User: A loop tryptophan marks this site on cytochrome c6 from Cladophora glomerata, and the binder is a nanobody.

Target: VDAELLADGKKVFAGNCAACHLGGNNSVLADKTLKKDAIEKYLEGGLTLEAIKYQVNNGKGAMPAWADRLDEDDIEAVSNYVYDQAVNSKW

Starting nanobody: EVQLVESGGGLVQPGGSLTLSCAASGFTSNILLTAWYRQAPGKKRELVAGITSGGKTDYADSVKGRFTISRDNAKNSVYLQMNSLRAEDTAVYYCAALKYEERIGRGEWYWGQGTLVTVSS

Folding the sequences together gives this model.
């Protein structure tokens, strides 16, 4: 994965997602974190880049949809960041 | 519909303190979380601090130990106490609230218009 893409995704995450997901956690639904095991258990589609992008675009329950607030490049970047952090257990 | 109004911004010396306020009005039921973000010139917006309806707080690493978020439910207000301010804290500070909208079954963000904080000698 491109280091610049991950750095951009980290910035998008900090500017948008971190209010609820700081440190890969979930401050609204504590069990539904962004950590590897929780994503595999709770995210429709499992731990894949496509599943993460889908949920970022469309939201689910308390998580708002981001398709109208972030452009495609930002959604791509933040989804890659979340994927990398989860797959490699960086959080 | 929720309206958020920030106040408390201004010019402050390095090492100084300010308290920002975020007053919520309108249909404020089901607010799940309120957060402060900031955006410095030429930079992307970043989280500063958040507080959940249950009172759990989180802070960006860059402000831990210096900033404190709190809530006064009676006033429908959230505050950001900023101490030990640095030039790097200069930014427009935005209040944002995540409300669960039962009609559509989805969370929705509401944003204030921002209040400018300038930290300069």
């Amino acid at each position: 994965v491109d280091a610049e893409l991950l750095a951009d995704g980290k910035k998008v995450f900090a500017g948008n997602c971190a209010a609820c997901h700081l440190g890969g956690n979930n401050s609204v639904l504590a069990d539904k974190t962004l950590k590897k095991d929780a994503i595999e258990k709770y995210l429709e589609g499992g731990l894949t880049l496509e599943a993460i992008k889908y949920q970022v675009n469309n939201g689910k329950g308390a998580m708002p949809a981001w398709a109208d607030r972030l452009d495609e490049d930002d959604i791509e970047a933040v989804s890659n960041y979340v994927y990398d952090q989860a797959v490699n257990s960086k959080w | 519909e929720v309206q958020l109004v920030e106040s408390g911004g201004g010019l402050v010396q390095p090492g100084g303190s300010l308290t920002l306020s975020c007053a919520a009005s309108g249909f404020t039921s089901n607010i799940l979380l309120t957060a402060w973000y900031r955006q410095a010139p030429g930079k992307k917006r970043e989280l500063v601090a958040g507080i959940t309806s249950g009172g759990k707080t989180d802070y960006a690493d860059s402000v831990k130990g210096r900033f404190t978020i709190s809530r006064d439910n009676a006033k429908n207000s959230v505050y950001l106490q900023m101490n030990s301010l640095r030039a790097e804290d200069t930014a427009v500070y935005y209040c944002a609230a995540l409300k669960y909208e039962e009609r559509i079954g989805r969370g929705e963000w509401y944003w204030g218009q921002g209040t400018l904080v300038t930290v300069s000698s």

How do they meet?

Advisor: The binder's CDR3 lies against that tryptophan, Trp66, and the loop preceding it, while its framework covers the target's helical Ala14 to Ala19. Numbering is sequential along each chain. The structures are computed rather than measured, as is every verdict on whether binding rises, falls or holds.

User: Binder Trp109, in CDR3, touches target Ala19, Pro64 and Trp66. True or false: Trp109→Phe would cost some binding.

Advisor: False; predicted binding rises greatly, and this becomes the working design. Phe109 keeps Trp66 and a backbone hydrogen bond to target Arg69, while binder Tyr37 gains contacts with target Asn16 and Ala19. The smaller ring may let the framework settle closer.

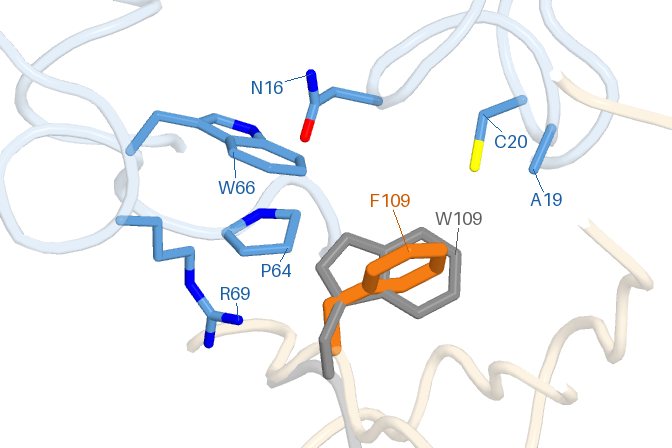
Trp109→Phe near target Pro64, Trp66 and Arg69, with the old side chain gray, the new one orange and target residues blue. Only one of the repeated predictions is pictured each time, with dashes for its possible hydrogen bonds; the discussion ignores those that don't recur across predictions.

User: In CDR2, Asp58 hydrogen-bonds to target Ser27. Briefly, how does Asp58→Gln fare?

Advisor: About equally in the predictions, so the working design stands. Glutamine keeps that bond and reaches target Leu22 and the Ala19 backbone, but losses at binder Leu33 and Thr52 may offset this.

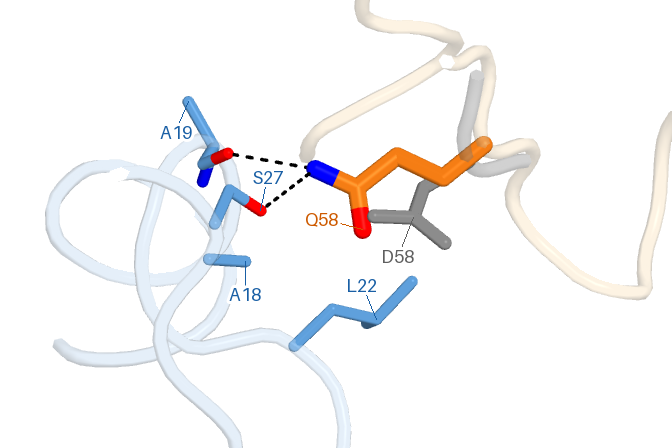
Asp58→Gln beside target Ala19, Leu22 and Ser27.

User: CDR3's Gly105 only grazes target Gly61. Is Asp58→Gln + Gly105→Pro predicted to be the better binder?

Advisor: Yes, predicted better, and both edits carry forward. Gln58 contacts target Leu22 and Ser27, Pro105 still grazes Gly61, and binder Arg106 gains a hydrogen bond to the target's Gly59 backbone. Since Gln58 alone changes little, proline probably matters, perhaps by stiffening the loop.

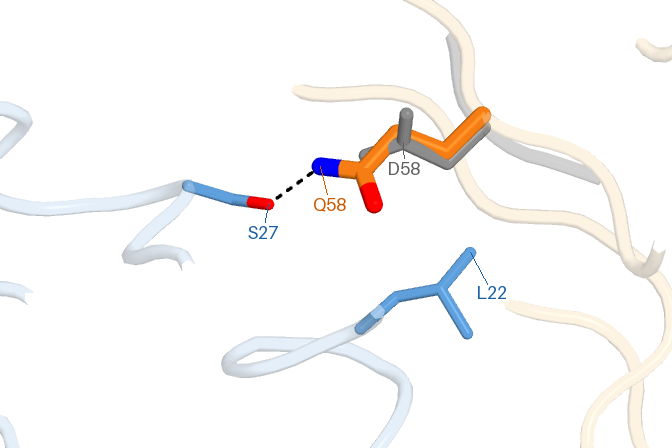
Asp58→Gln beside target Leu22 and Ser27.

User: CDR1's Leu32 brushes target Val28 and Ala62. With Leu32→Met, does the binder become less sticky?

Advisor: No, it is modelled as about equally sticky, and Leu32 stays. Methionine rests against Val28, but this seemingly peripheral contact adds little.

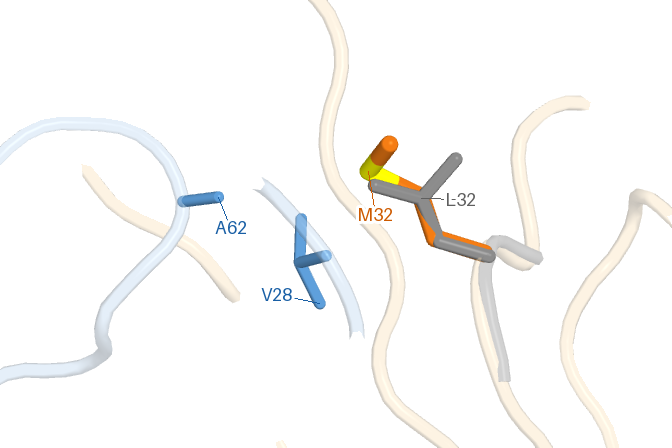
Leu32→Met near target Val28 and Ala62.

User: Binder Gln58 touches target Leu22 and bonds to Ser27. Determine whether Gln58→Glu retains, exceeds or falls short of the working design's binding.

Advisor: It retains the predicted binding, and Gln58 stays. Glutamate hardly reaches either residue, suggesting that those contacts contribute little.

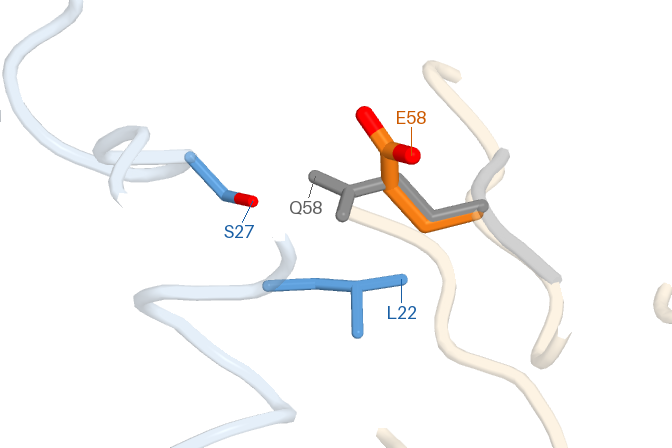
Gln58→Glu with target Leu22 and Ser27.

User: Binder Phe109 lies against target Trp66, its backbone bonded to Arg69. True or false: Phe109→Val would cost some binding.

Advisor: True, the predicted loss is large, so Phe109 stays. Valine touches target Pro64 and Arg69 but loses Trp66 and the hydrogen bond, and binder Arg45 loosens from target Gly15. A short, branched side chain probably cannot replace the ring's broad face.

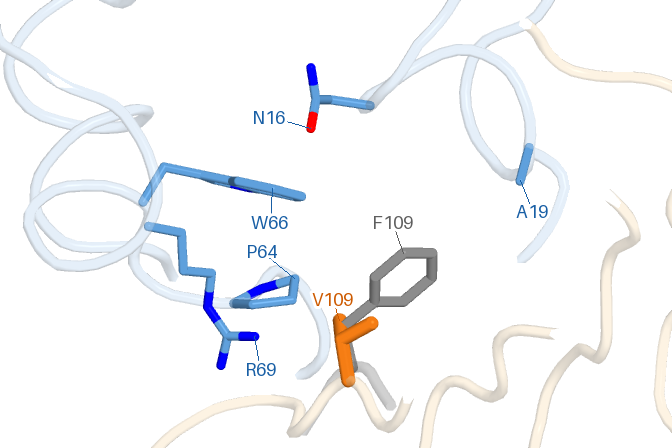
Phe109→Val among target Pro64, Trp66 and Arg69.

User: CDR3's Arg106 runs along target Gly59 and Lys60, bonding to the Asn58 and Gly59 backbones. How does Arg106→Leu fare?

Advisor: About equally, as computed, and Arg106 remains. Leucine loses the hydrogen bonds but keeps the packing, and binder Phe109 picks up target Pro64. Covering this loop may matter more than carrying a charge.

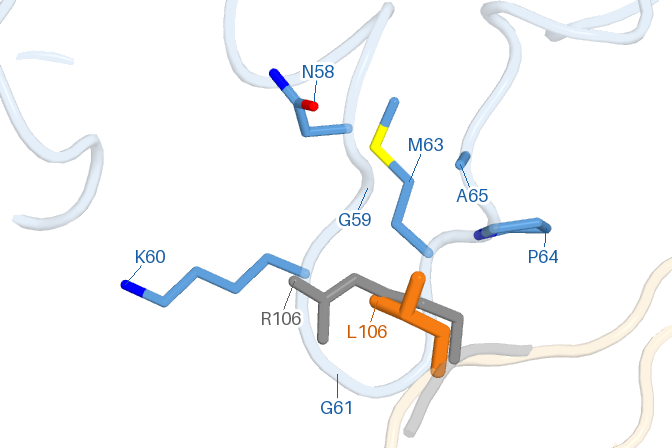
Arg106→Leu along target Asn58, Gly59 and Lys60.

User: Binder Gln58 meets target Leu22 and Ser27, while Phe109 meets target Trp66 and Arg69. Is Gln58→Trp + Phe109→Glu predicted to bind better?

Advisor: No, predicted far worse, and neither edit is kept. The variant cannot be placed reliably on the target, so its contacts are unknown. A charge replacing the ring beside Trp66 is a plausible cause, but the bulk at 58 could also contribute.

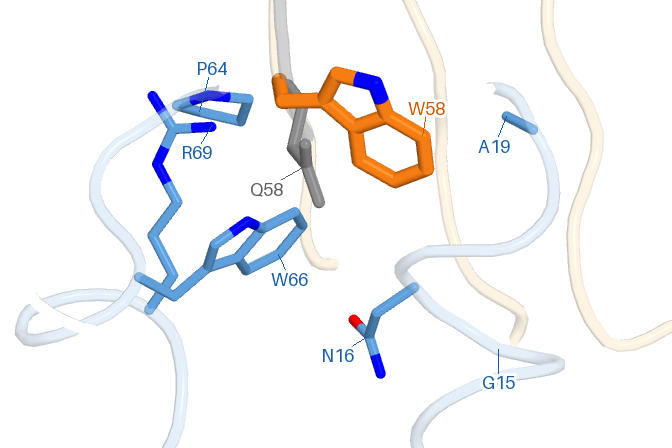
The variant containing Gln58→Trp, with the old binder overlaid on the new pose and target Asn16, Trp66 and Arg69 drawn.

User: Binder Leu32 skims target Val28 and Ala62, and Gln58 holds target Leu22 and Ser27. Does Leu32→Tyr + Gln58→Ser make the binder less sticky?

Advisor: Yes, much less sticky by prediction, so both are dropped. Tyr32 only grazes Val28, and Ser58 loses Ser27 and scarcely reaches Leu22. These modest changes do not explain so large a loss, and neither edit can be singled out.

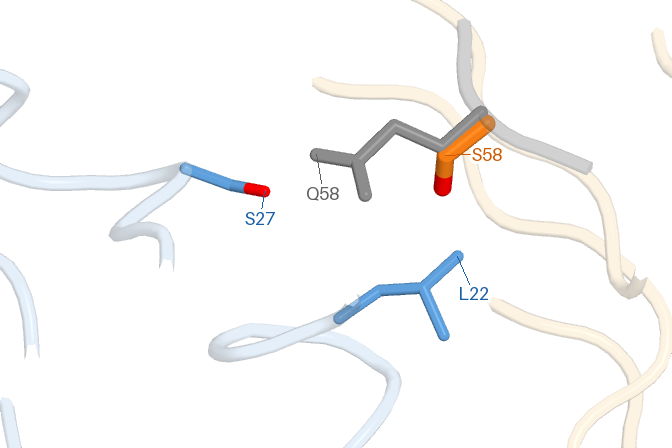
Gln58→Ser near target Leu22 and Ser27.

User: Binder Phe109 contacts target Trp66 and Arg69. Determine whether Phe109→Tyr retains, exceeds or falls short of the working design's binding.

Advisor: It is expected to retain it, and Phe109 stays. Tyrosine makes the same contacts, suggesting that the six-membered ring is what counts and a hydroxyl is tolerated.

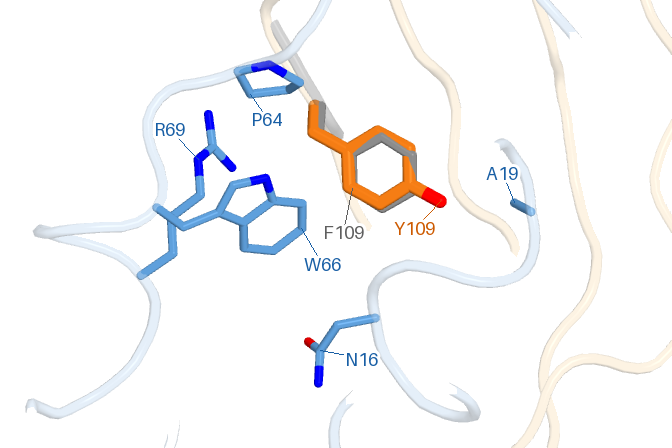
Phe109→Tyr beside target Trp66 and Arg69.

User: CDR1's Ser29 makes no lasting contact, while Gln58 engages target Leu22 and Ser27. True or false: Ser29→Phe + Gln58→Leu would cost some binding.

Advisor: False; predicted binding holds, and the working design is unchanged. Phe29 finds no steady partner either. Leu58 keeps Leu22 without bonding to Ser27, which again makes that bond look dispensable.

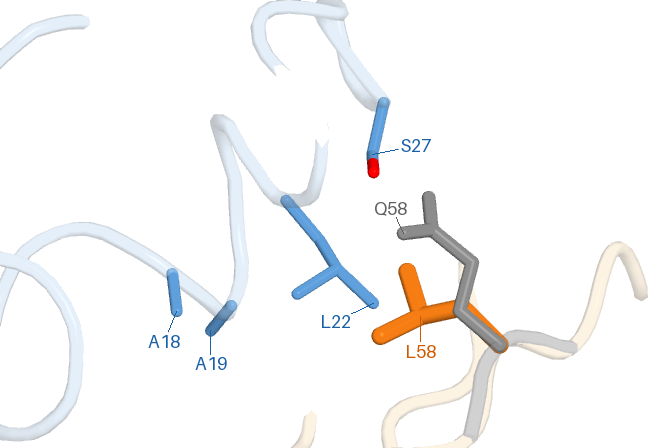
Gln58→Leu near target Ala19, Leu22 and Ser27.

User: CDR3's Tyr100 rests on target Gly61 and Ala62. How does Tyr100→Gln fare?

Advisor: Far worse in the predictions, so Tyr100 stays. Glutamine trades that packing for a hydrogen bond to the Ala62 backbone, and binder Arg106 loses its bond to target Gly59. Glycine and alanine leave the backbone accessible, a surface that probably suits a flat ring.

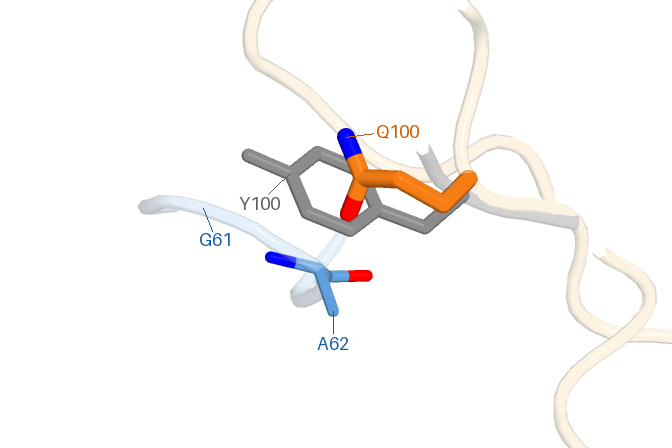
Tyr100→Gln over target Gly61 and Ala62.

User: CDR1's Leu33 touches target Ala19 and Cys20. Is Leu33→Val predicted to be the better binder?

Advisor: Yes, predicted slightly better, and Val33 joins the working design. It keeps Ala19 and gives up Cys20. The shorter side chain may fit the helix more easily, though no new contact explains the gain.

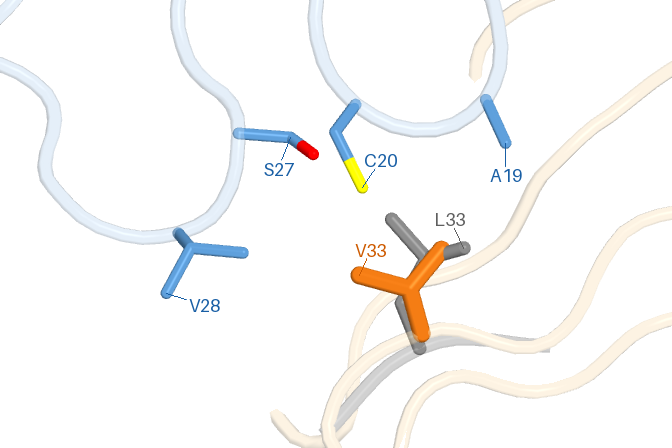
Leu33→Val beside target Ala19 and Cys20.

User: Binder Val33 sits on target Ala19, and Phe109 on target Trp66. With Val33→Leu + Phe109→Trp, does the binder become less sticky?

Advisor: Yes, it is modelled as far less sticky, and neither reversal is kept. Leu33 still touches Ala19, but Trp109 leaves Trp66 to lean on target Pro64 and Arg69, and binder Tyr37 loses target Gly15 and Asn16. Given the earlier single edits, the oversized ring is probably the main cause.

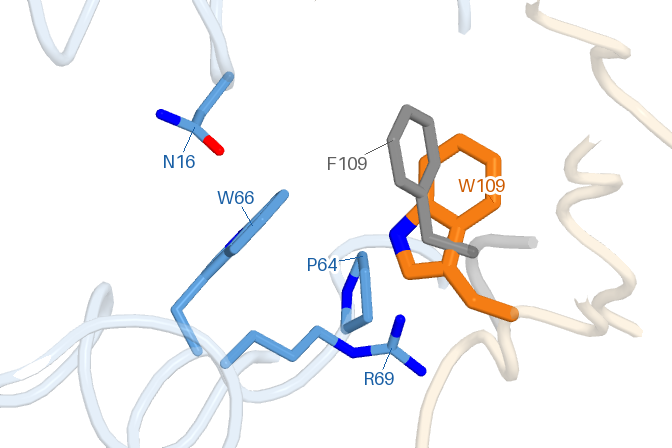
Phe109→Trp among target Pro64, Trp66 and Arg69.

User: Binder Tyr100 covers target Gly61 and Ala62. Determine whether Tyr100→Ile retains, exceeds or falls short of the working design's binding.

Advisor: Its predicted binding falls far short, so Tyr100 remains. Isoleucine keeps Ala62 but loses Gly61, and binder Arg45 and Arg106 each lose a bond to the target's backbone. As with glutamine, the missing ring is the likely problem; hydrophobicity alone seems insufficient.

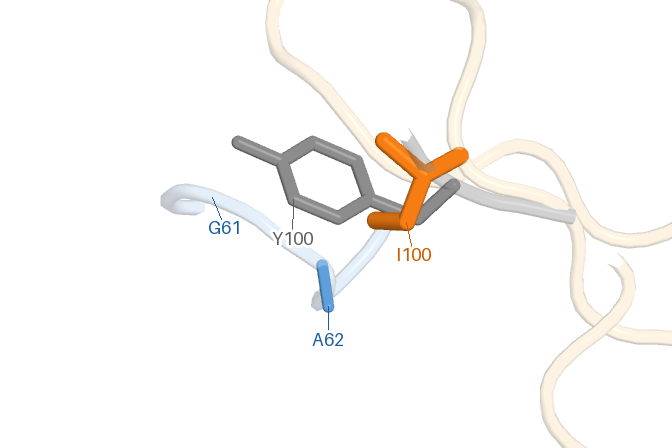
Tyr100→Ile over target Gly61 and Ala62.

User: Which design comes out best overall?

Advisor: The one carrying Leu33→Val + Asp58→Gln + Gly105→Pro + Trp109→Phe. It is predicted to bind far better than the start, with a confidently modelled interface.

Final nanobody: EVQLVESGGGLVQPGGSLTLSCAASGFTSNILVTAWYRQAPGKKRELVAGITSGGKTQYADSVKGRFTISRDNAKNSVYLQMNSLRAEDTAVYYCAALKYEERIPRGEFYWGQGTLVTVSS

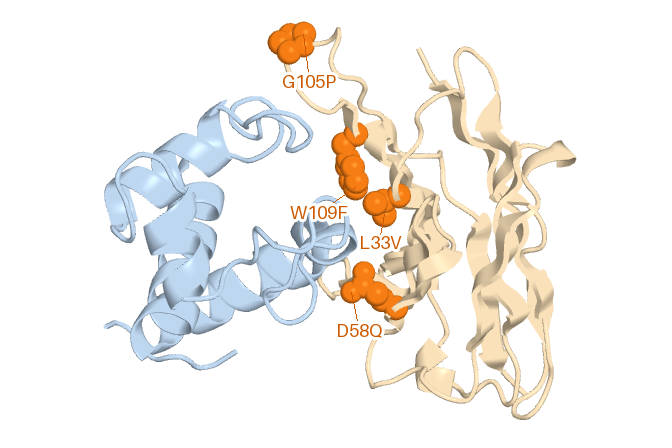
The final complex, with the target pale blue, the binder pale orange and side chains that differ from the start as orange spheres.

User: What does this target want from a binder?

Advisor: The predictions favor two aromatic rings in CDR3: phenylalanine or tyrosine at 109 against target Trp66, and tyrosine at 100 across target Gly61 and Ala62. They also favor proline at 105, seen alongside Gln58, and slightly prefer valine to leucine at 33. Binder Tyr37, Arg45 and Leu47 hydrogen-bond to the backbone of the target's helical stretch, and binder Gly107 to that of target Gly61, though no variant tests them.

Binder position 58 accepts aspartate, glutamine, glutamate or leucine, 106 accepts leucine, and 32 accepts methionine, so extra contacts or hydrogen bonds need not raise predicted binding. The predictions argue against valine or tryptophan at 109 and glutamine or isoleucine at 100. They also disfavor Trp58 with Glu109 and Tyr32 with Ser58, although those are judged only as pairs.